# A minibinder against the fowlpox ankyrin repeat protein FPV230

The target was FPV230, a putative ankyrin repeat protein from Fowlpox virus.

Target sequence: MENELKLYYAVSSQNENLVIQLLNKGYNPNAINRFKYMIPLHKAVECRNVDITKHLLSNGADANVRDFLGLGVFHILSMFSSLPELKDILHNTEGTFVLCKYNYAPLEEDYEVKTLEIARMLFISKANINMTSKLGSTPLHIASKYNNKTMVKFFLERGADINILDSNNNTPLIYAVCSVIRLYLKCY

The site lay near its C-terminus, on a mostly helical surface with adjoining loops. The binder was a helical protein of 93 residues.

Starting binder sequence: SEFEEYAAQFFYKLIKMIKKKNEEGDMSDEELIEMLQKKPFTPEGFEKFEKDLDEEFKDIDEEELKELKKDPMFRDNVDHLSILFKRYKEQNQ

Predicted starting complex, target first:
């Protein structure tokens, strides 16, 4: 049981050498606890760790693994705003506080490059761009809400369906509208 | 592009709506956002919102809009909206 989480903790600590050692010993990259929130691939994607993400995928990590909220890798990749005005506000919306509290590494110069490189690897690995969470949210809903233009462009270039309705019967568009309103209100 | 100008005018009208709500004191900023998120923003719901916004804020002060376009935050928001509006109109005609 506890051995199933060793890979997750190696990823969480960003210990690439330990991740490689555990994968070579046959640790299951798809091992998660019964509550579905300690997912090695999700953590690597959240941290924008290109090399660890590559190691997990190369060793059979499921690019379509979902957490307990039904979120996949493209949802996780979309939960970033480079706009400091939105960061504190977005972490408290839609009852997803636990998902929004994570490592905010906003100032690394190569953050966008790493995001796009990981997004391409996930897409090649057949991650579902239109995956819906338990709340019906696609990655495009999340990227629009976070004002994450990098991921909005990435999804749209690859045929993301802008008309999927979430549980509020909303397309992604209202969340983009709300994000620009929130930014205006924060700055003025 | 035409979508950038459309998005700029749309966001300008959103700003006017916010200022009007603040002057009237009827609703907090958070209540406004919450209300918008609770409305069904289907393609048809968005078209109605867009038409209501245009009808209420028909008159654009072009000098004010020119000054807003100099603001990097305004341009960033316009860019975000324009990307989505372009694809939305292409998909929904």
């Amino acid at each position: 049981m506890e051995n199933e989480l060793k890979l997750y903790y190696a990823v969480s600590s960003q210990n690439e050498n330990l991740v490689i050692q555990l994968l070579n010993k046959g640790y299951n990259p798809n091992a998660i606890n019964r509550f579905k929130y300690m997912i090695p691939l999700h953590k690597a994607v959240e941290c924008r760790n290109v090399d660890i993400t590559k190691h997990l995928l190369s060793n059979g990590a499921d690019a379509n693994v979902r957490d307990f909220l039904g979120l996949g890798v493209f949802h996780i990749l979309s939960m970033f705003s480079s706009l400091p005005e939105l960061k504190d506000i977005l972490h408290n919306t839609e009852g997803t506080f636990v998902l929004c509290k994570y490592n905010y590494a906003p100032l690394e110069e190569d953050y966008e490059v790493k995001t796009l490189e990981i997004a391409r690897m996930l897409f090649i690995s057949k991650a579902n761009i239109n995956m819906t969470s338990k709340l019906g949210s696609t990655p495009l809903h999340i990227a629009s809400k976070y004002n994450n233009k990098t991921m909005v462009k990435f999804f749209l270039e690859r045929g993301a369906d802008i008309n999927i309705l979430d549980s509020n019967n909303n397309t992604p568009l209202i969340y983009a509208v709300c994000s620009v309103i929130r930014l205006y209100l924060k700055c003025y | 592009s035409e979508f950038e100008e459309y998005a700029a005018q749309f966001f300008y009208k959103l700003i006017k709506m916010i200022k009007k709500k603040n002057e009237e004191g009827d609703m907090s900023d958070e209540e406004l956002i919450e209300m918008l998120q609770k409305k069904p923003f289907t393609p048809e719901g968005f078209e109605k919102f867009e038409k209501d916004l245009d009808e209420e804020f028909k008159d654009i002060d072009e000098e004010e809009l020119k000054e807003l376009k100099k603001d990097p935050m305004f341009r960033d928001n316009v860019d975000h909206l324009s990307i989505l509006f372009k694809r939305y109109k292409e998909q929904n005609q």

Binder helices 1, 2 and 5 gathered around a largely hydrophobic target stretch from L173 to L185. The binder loop after helix 2 met target N170 and T171, while helix 5 also ran past target K149, K153 and L156. All structures and binding effects described here were computed, not measured. Each design was made from, and compared with, the best one so far, the incumbent.

## Helix 2, its loop and the end of helix 5

The first design carried L36V/F41G. Binder L36, in helix 2, only grazed target I174 and I181. F41, in the loop, lay against target N170 and I174 and made backbone hydrogen bonds to N170 and T171. In this variant, the predicted association was stronger than in the starting design, and it became the incumbent. V36 packed against target I181, G41 kept the backbone pairing with T171, and binder P40 and P43 settled onto I174 and T171. Removing the ring may have let the loop sit closer, though neither edit was tested alone.

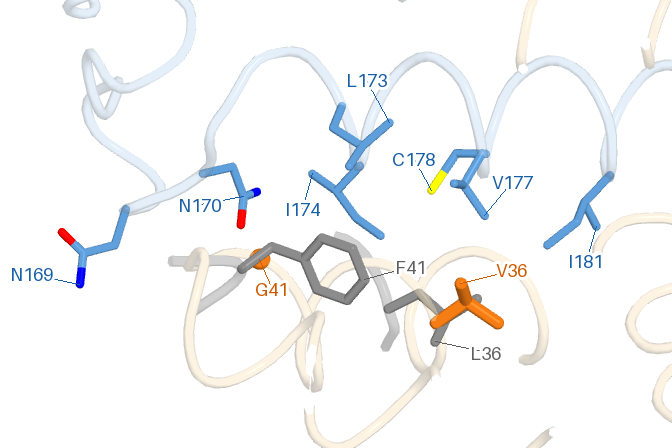
Binder edits F41G and L36V near target N170, I174 and I181, with old side chains gray, new ones orange and target residues blue. Throughout, dashed lines are the polar contacts of just the one model drawn; some don't hold up in repeat predictions, and the text doesn't count them.

Next came L32F/R87A. Binder L32, in helix 2, scarcely reached target I181 and L185, while R87, in helix 5, touched target L156 and I162 and hydrogen-bonded to the L156 backbone. The takeaway was that predicted binding improved, and both edits were carried forward. F32 rested on target I181, and A87 still touched L156. The arginine's hydrogen bond seemed dispensable, and the ring may have filled the hydrophobic surface better, but the credit could not be divided.

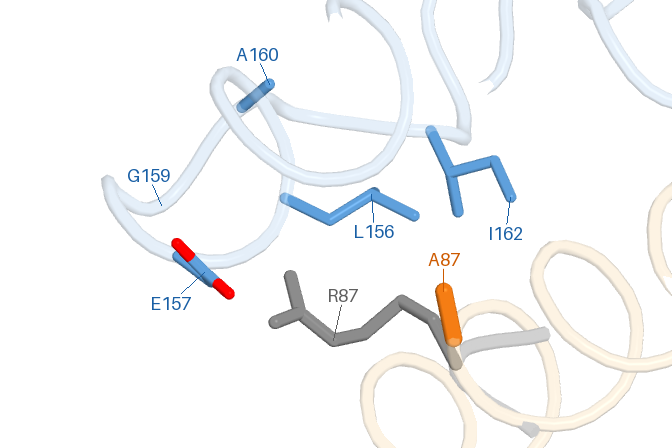
Binder edit R87A beside target L156, A160 and I162.

Q37F/F85Y changed binder Q37, which lay in helix 2 against target Y175 and C178, and F85, which lay in helix 5 against target L173. Modelled binding after these edits was reduced, and the incumbent stayed. F37 spread across target I174, V177, C178 and I181, but Y85 hardly reached L173, and binder L14 and I18 lost V177 and I181. The hydroxyl may have suited the leucine contact poorly, or the ring at 37 may have displaced helix 1.

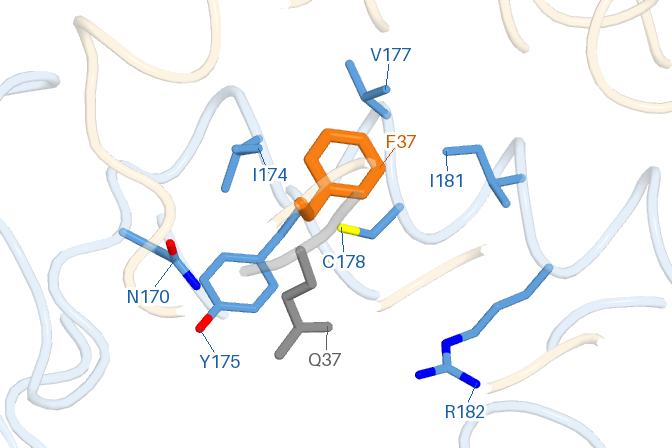
Binder edit Q37F among target I174, Y175, V177, C178 and I181.

## Helix 5 and the neighboring contacts

F32L/H80L restored leucine where binder F32 touched target I181. It also replaced H80, which contacted target S144, N147 and A176 and hydrogen-bonded to the S144 backbone. The pair seemed to leave predicted affinity where it was, and was not kept. L32 made only glancing contact, while L80 lost the hydrogen bond and leaned on target N147, K149 and V152. Either both changes mattered little or their effects cancelled.

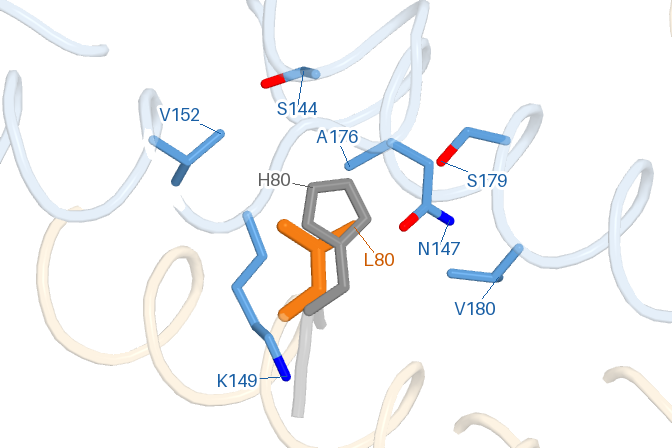
Binder edit H80L near target S144, N147, K149 and V152.

Both edits of D79E/Y88L lay in helix 5, where binder D79 touched target K149 and Y88 touched target L173. The variant showed poorer predicted binding and was set aside. E79 added a salt bridge to target K153, but L88 contacted I162 instead of L173. Losing the aromatic cover on L173 plausibly cost more than the charge pair returned.

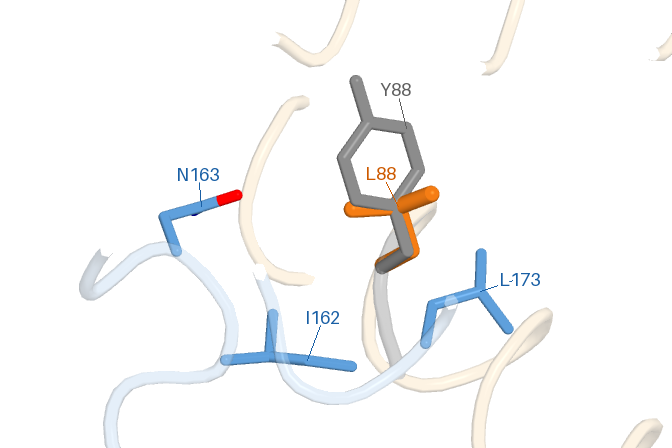
Binder edit Y88L with target I162, N163 and L173.

V36F/L84Y enlarged binder V36, which sat on target I181, and L84, which sat on target V152 and A176. The substitutions were about neutral for computed affinity, so the incumbent remained. F36 reached target I174, V177 and C178 as well as I181. Y84 hydrogen-bonded to target S144 and extended to I162, P172 and L173. Losses elsewhere, including the salt bridge from binder D76 to target K149, may have offset this broader packing.

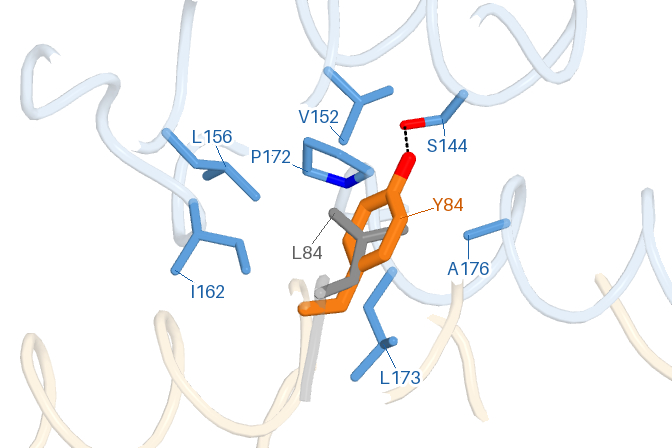
Binder edit L84Y among target S144, V152, I162, L173 and A176.

## The loop and the hydrophobic stretch

I15F/G41I altered binder I15, which lay in helix 1 against target Y184, and G41, which in this incumbent's model only skimmed target N169, N170 and T171. The predicted association was far weaker than in the incumbent. F15 contacted target Y188 instead of Y184, I41 pressed on N170 and I174, and binder I33 lost C178 and I181. The isoleucine touched the same residues as the original phenylalanine, and both designs compared unfavorably with their glycine counterparts. That suggested bulk here held the binder off the target, although I15F could have contributed.

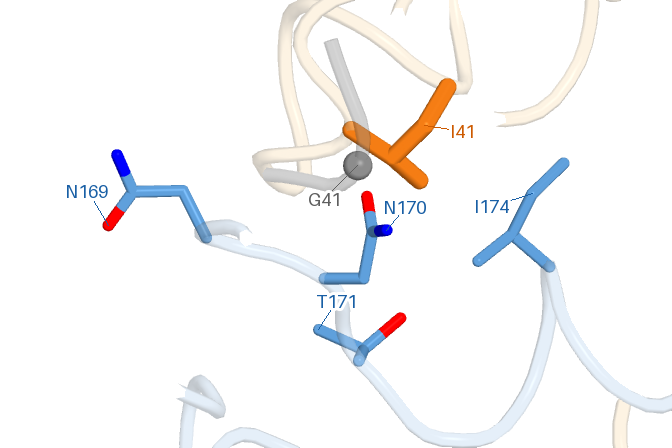
Binder edit G41I beside target N169, N170, T171 and I174.

In T42M/H80W, the binder's loop threonine had only brushed target L165 and N169, and the histidine had contacted target S144, N147 and A176. The upshot was that predicted binding held roughly steady, and neither edit was retained. M42 stayed peripheral. W80 packed widely and hydrogen-bonded to target S179 and the A176 backbone, while binder D76 again lost its salt bridge. With leucine and tryptophan both apparently tolerated, position 80 looked permissive.

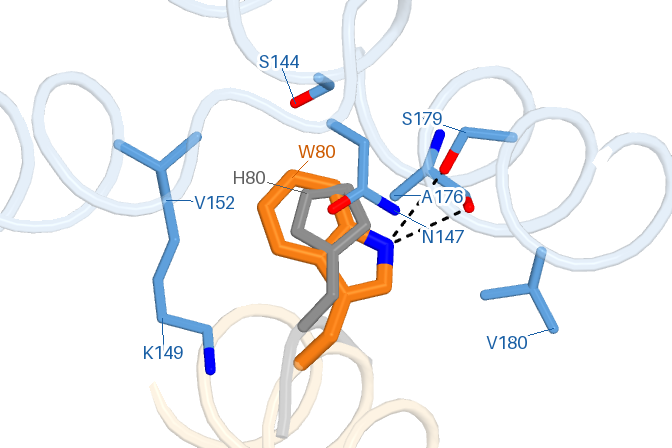
Binder edit H80W near target S144, N147, K149, A176 and S179.

F85M/A87M put methionines where binder F85 met target L173 and A87 met target L156. Computed binding after these edits appeared reduced, and they were dropped. M85 made little contact with target L173, and M87 found no partner beyond L156. As with tyrosine, replacing F85 loosened the L173 contact, making that edit the likelier cause.

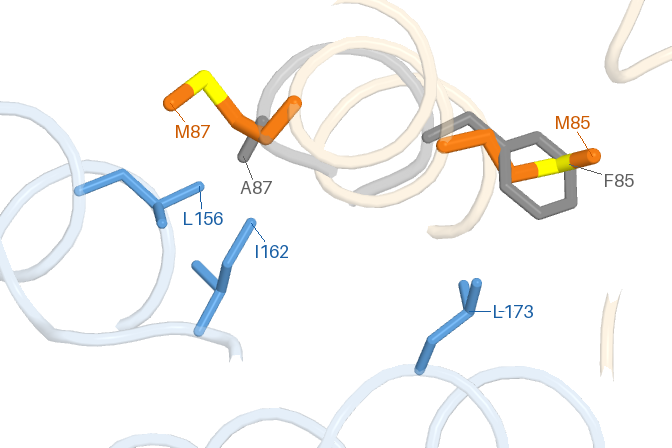
Binder edits A87M and F85M with target L156, I162 and L173.

K19I/L81W changed binder K19, in helix 1 at the fringe of target Y184, and L81, in helix 5 against target A176, V177 and V180. The pair seemed to leave predicted affinity far lower, and the incumbent stood. I19 touched target Y188, and W81 kept the leucine's partners, but binder F10 and L14 both lost V177 and I33 lost C178. The indole probably crowded the center of the interface and pushed neighboring helices away, though its effect was not isolated.

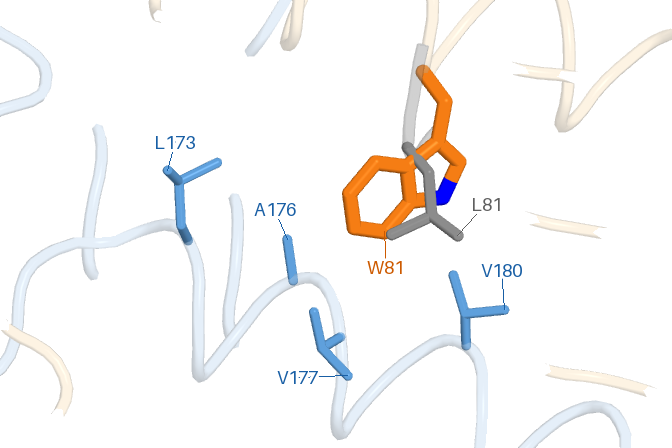
Binder edit L81W against target L173, A176, V177 and V180.

V36Y/F85M replaced binder V36, on target I181, and F85, on target L173. This variant showed poorer modelled binding and was not kept. Y36 added target I174, but binder F46 lost it, and M85 again fell short of firm contact with L173. Designs lacking F85 had now done worse with three different partner edits, which pointed to that phenylalanine without proving the case.

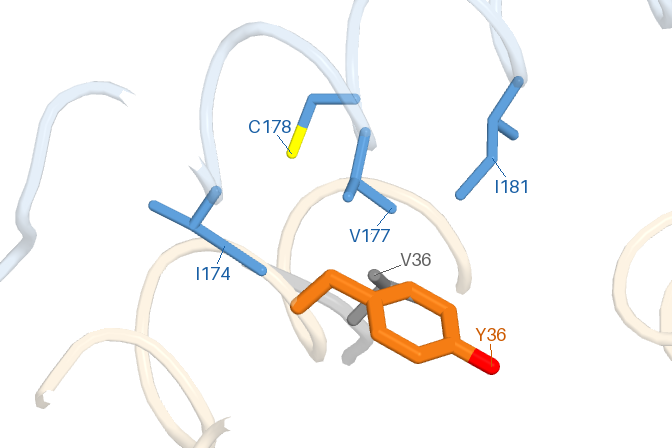
Binder edit V36Y near target I174, V177, C178 and I181.

## Helix 1 and the polar rim

F11T/D79E changed binder F11, which lay in helix 1 against target V180 and Y184, and D79, which touched target K149. The substitutions slightly enhanced predicted affinity, and this design became the incumbent. T11 nearly let go of the target, but binder L14, I15 and I18 gained target V180, Y188 and L185, respectively. E79 again bridged to target K153, presumably thanks to its longer reach. The gain could have come from that bridge or from helix 1 resettling, although similar helix 1 contacts had appeared in poorer designs. The result also made Y88L the likelier liability in D79E/Y88L.

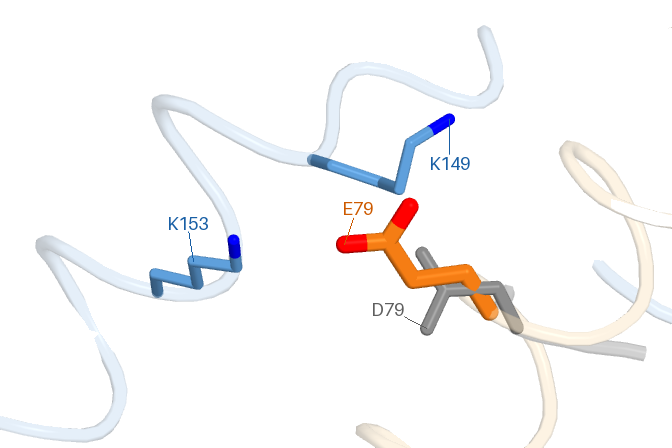
Binder edit D79E with target K149 and K153.

N22D/Q37M replaced binder N22, which hydrogen-bonded from helix 1 to the backbone of target Y188, and Q37, which touched target C178. The predicted association was about as strong as in the incumbent, which was retained. D22 touched target Y188 without the hydrogen bond, and M37 added I174 and Y175, while binder G41 lost its backbone pairing with T171. Extra packing may simply have balanced lost polar contacts.

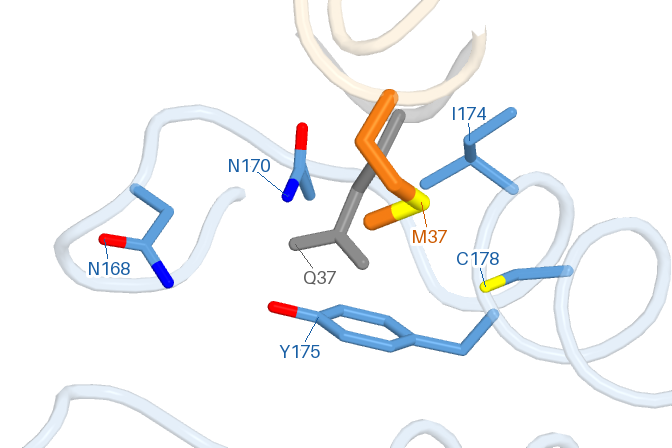
Binder edit Q37M beside target I174, Y175 and C178.

K19R/D76S changed binder K19, now resting on target Y188, and D76, which touched target L83, hydrogen-bonded to N147 and formed a salt bridge with K149. The takeaway was that predicted binding held about steady, and the edits were not adopted. R19 hydrogen-bonded to target Y188, and S76 to K149. These presumably exposed positions seemed able to trade one polar contact for another.

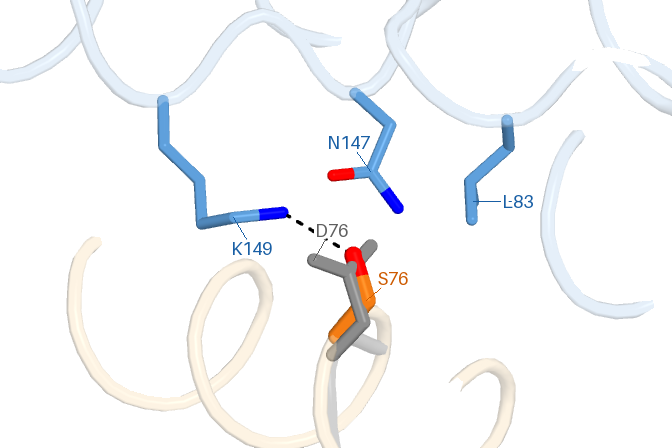
Binder edit D76S near target L83, N147 and K149.

## The whole interface

The best design overall carried F11T/L32F/L36V/F41G/D79E/R87A. It was predicted to bind far better than the start, and its interface was modelled with confidence.

Final binder sequence: SEFEEYAAQFTYKLIKMIKKKNEEGDMSDEEFIEMVQKKPGTPEGFEKFEKDLDEEFKDIDEEELKELKKDPMFRDNVEHLSILFKAYKEQNQ

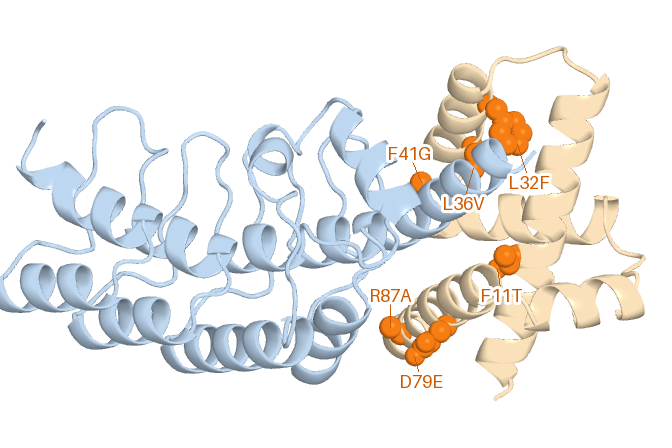
The final complex, with the target pale blue, the binder pale orange and side chains that differ from the start as orange spheres.

The predictions favored a closely fitted hydrophobic center, with binder F10, L14, I18, F32, I33, V36 and L81 covering the target from A176 to L185, and F85 and Y88 on target L173. They favored glycine at binder position 41, where the backbone could pair with target T171, and a small side chain at 87. At the rim, glutamate at 79 suited target K149 and K153, while binder positions 22, 76 and 80 tolerated alternatives.

Because edits came in pairs, these assignments remained inferences. The predictions argued chiefly against bulk at binder positions 41 and 81, and against loosening the aromatic contacts on target L173. Larger side chains at 36, 37, 80 and 84 touched more of the target, yet none of those designs improved predicted binding.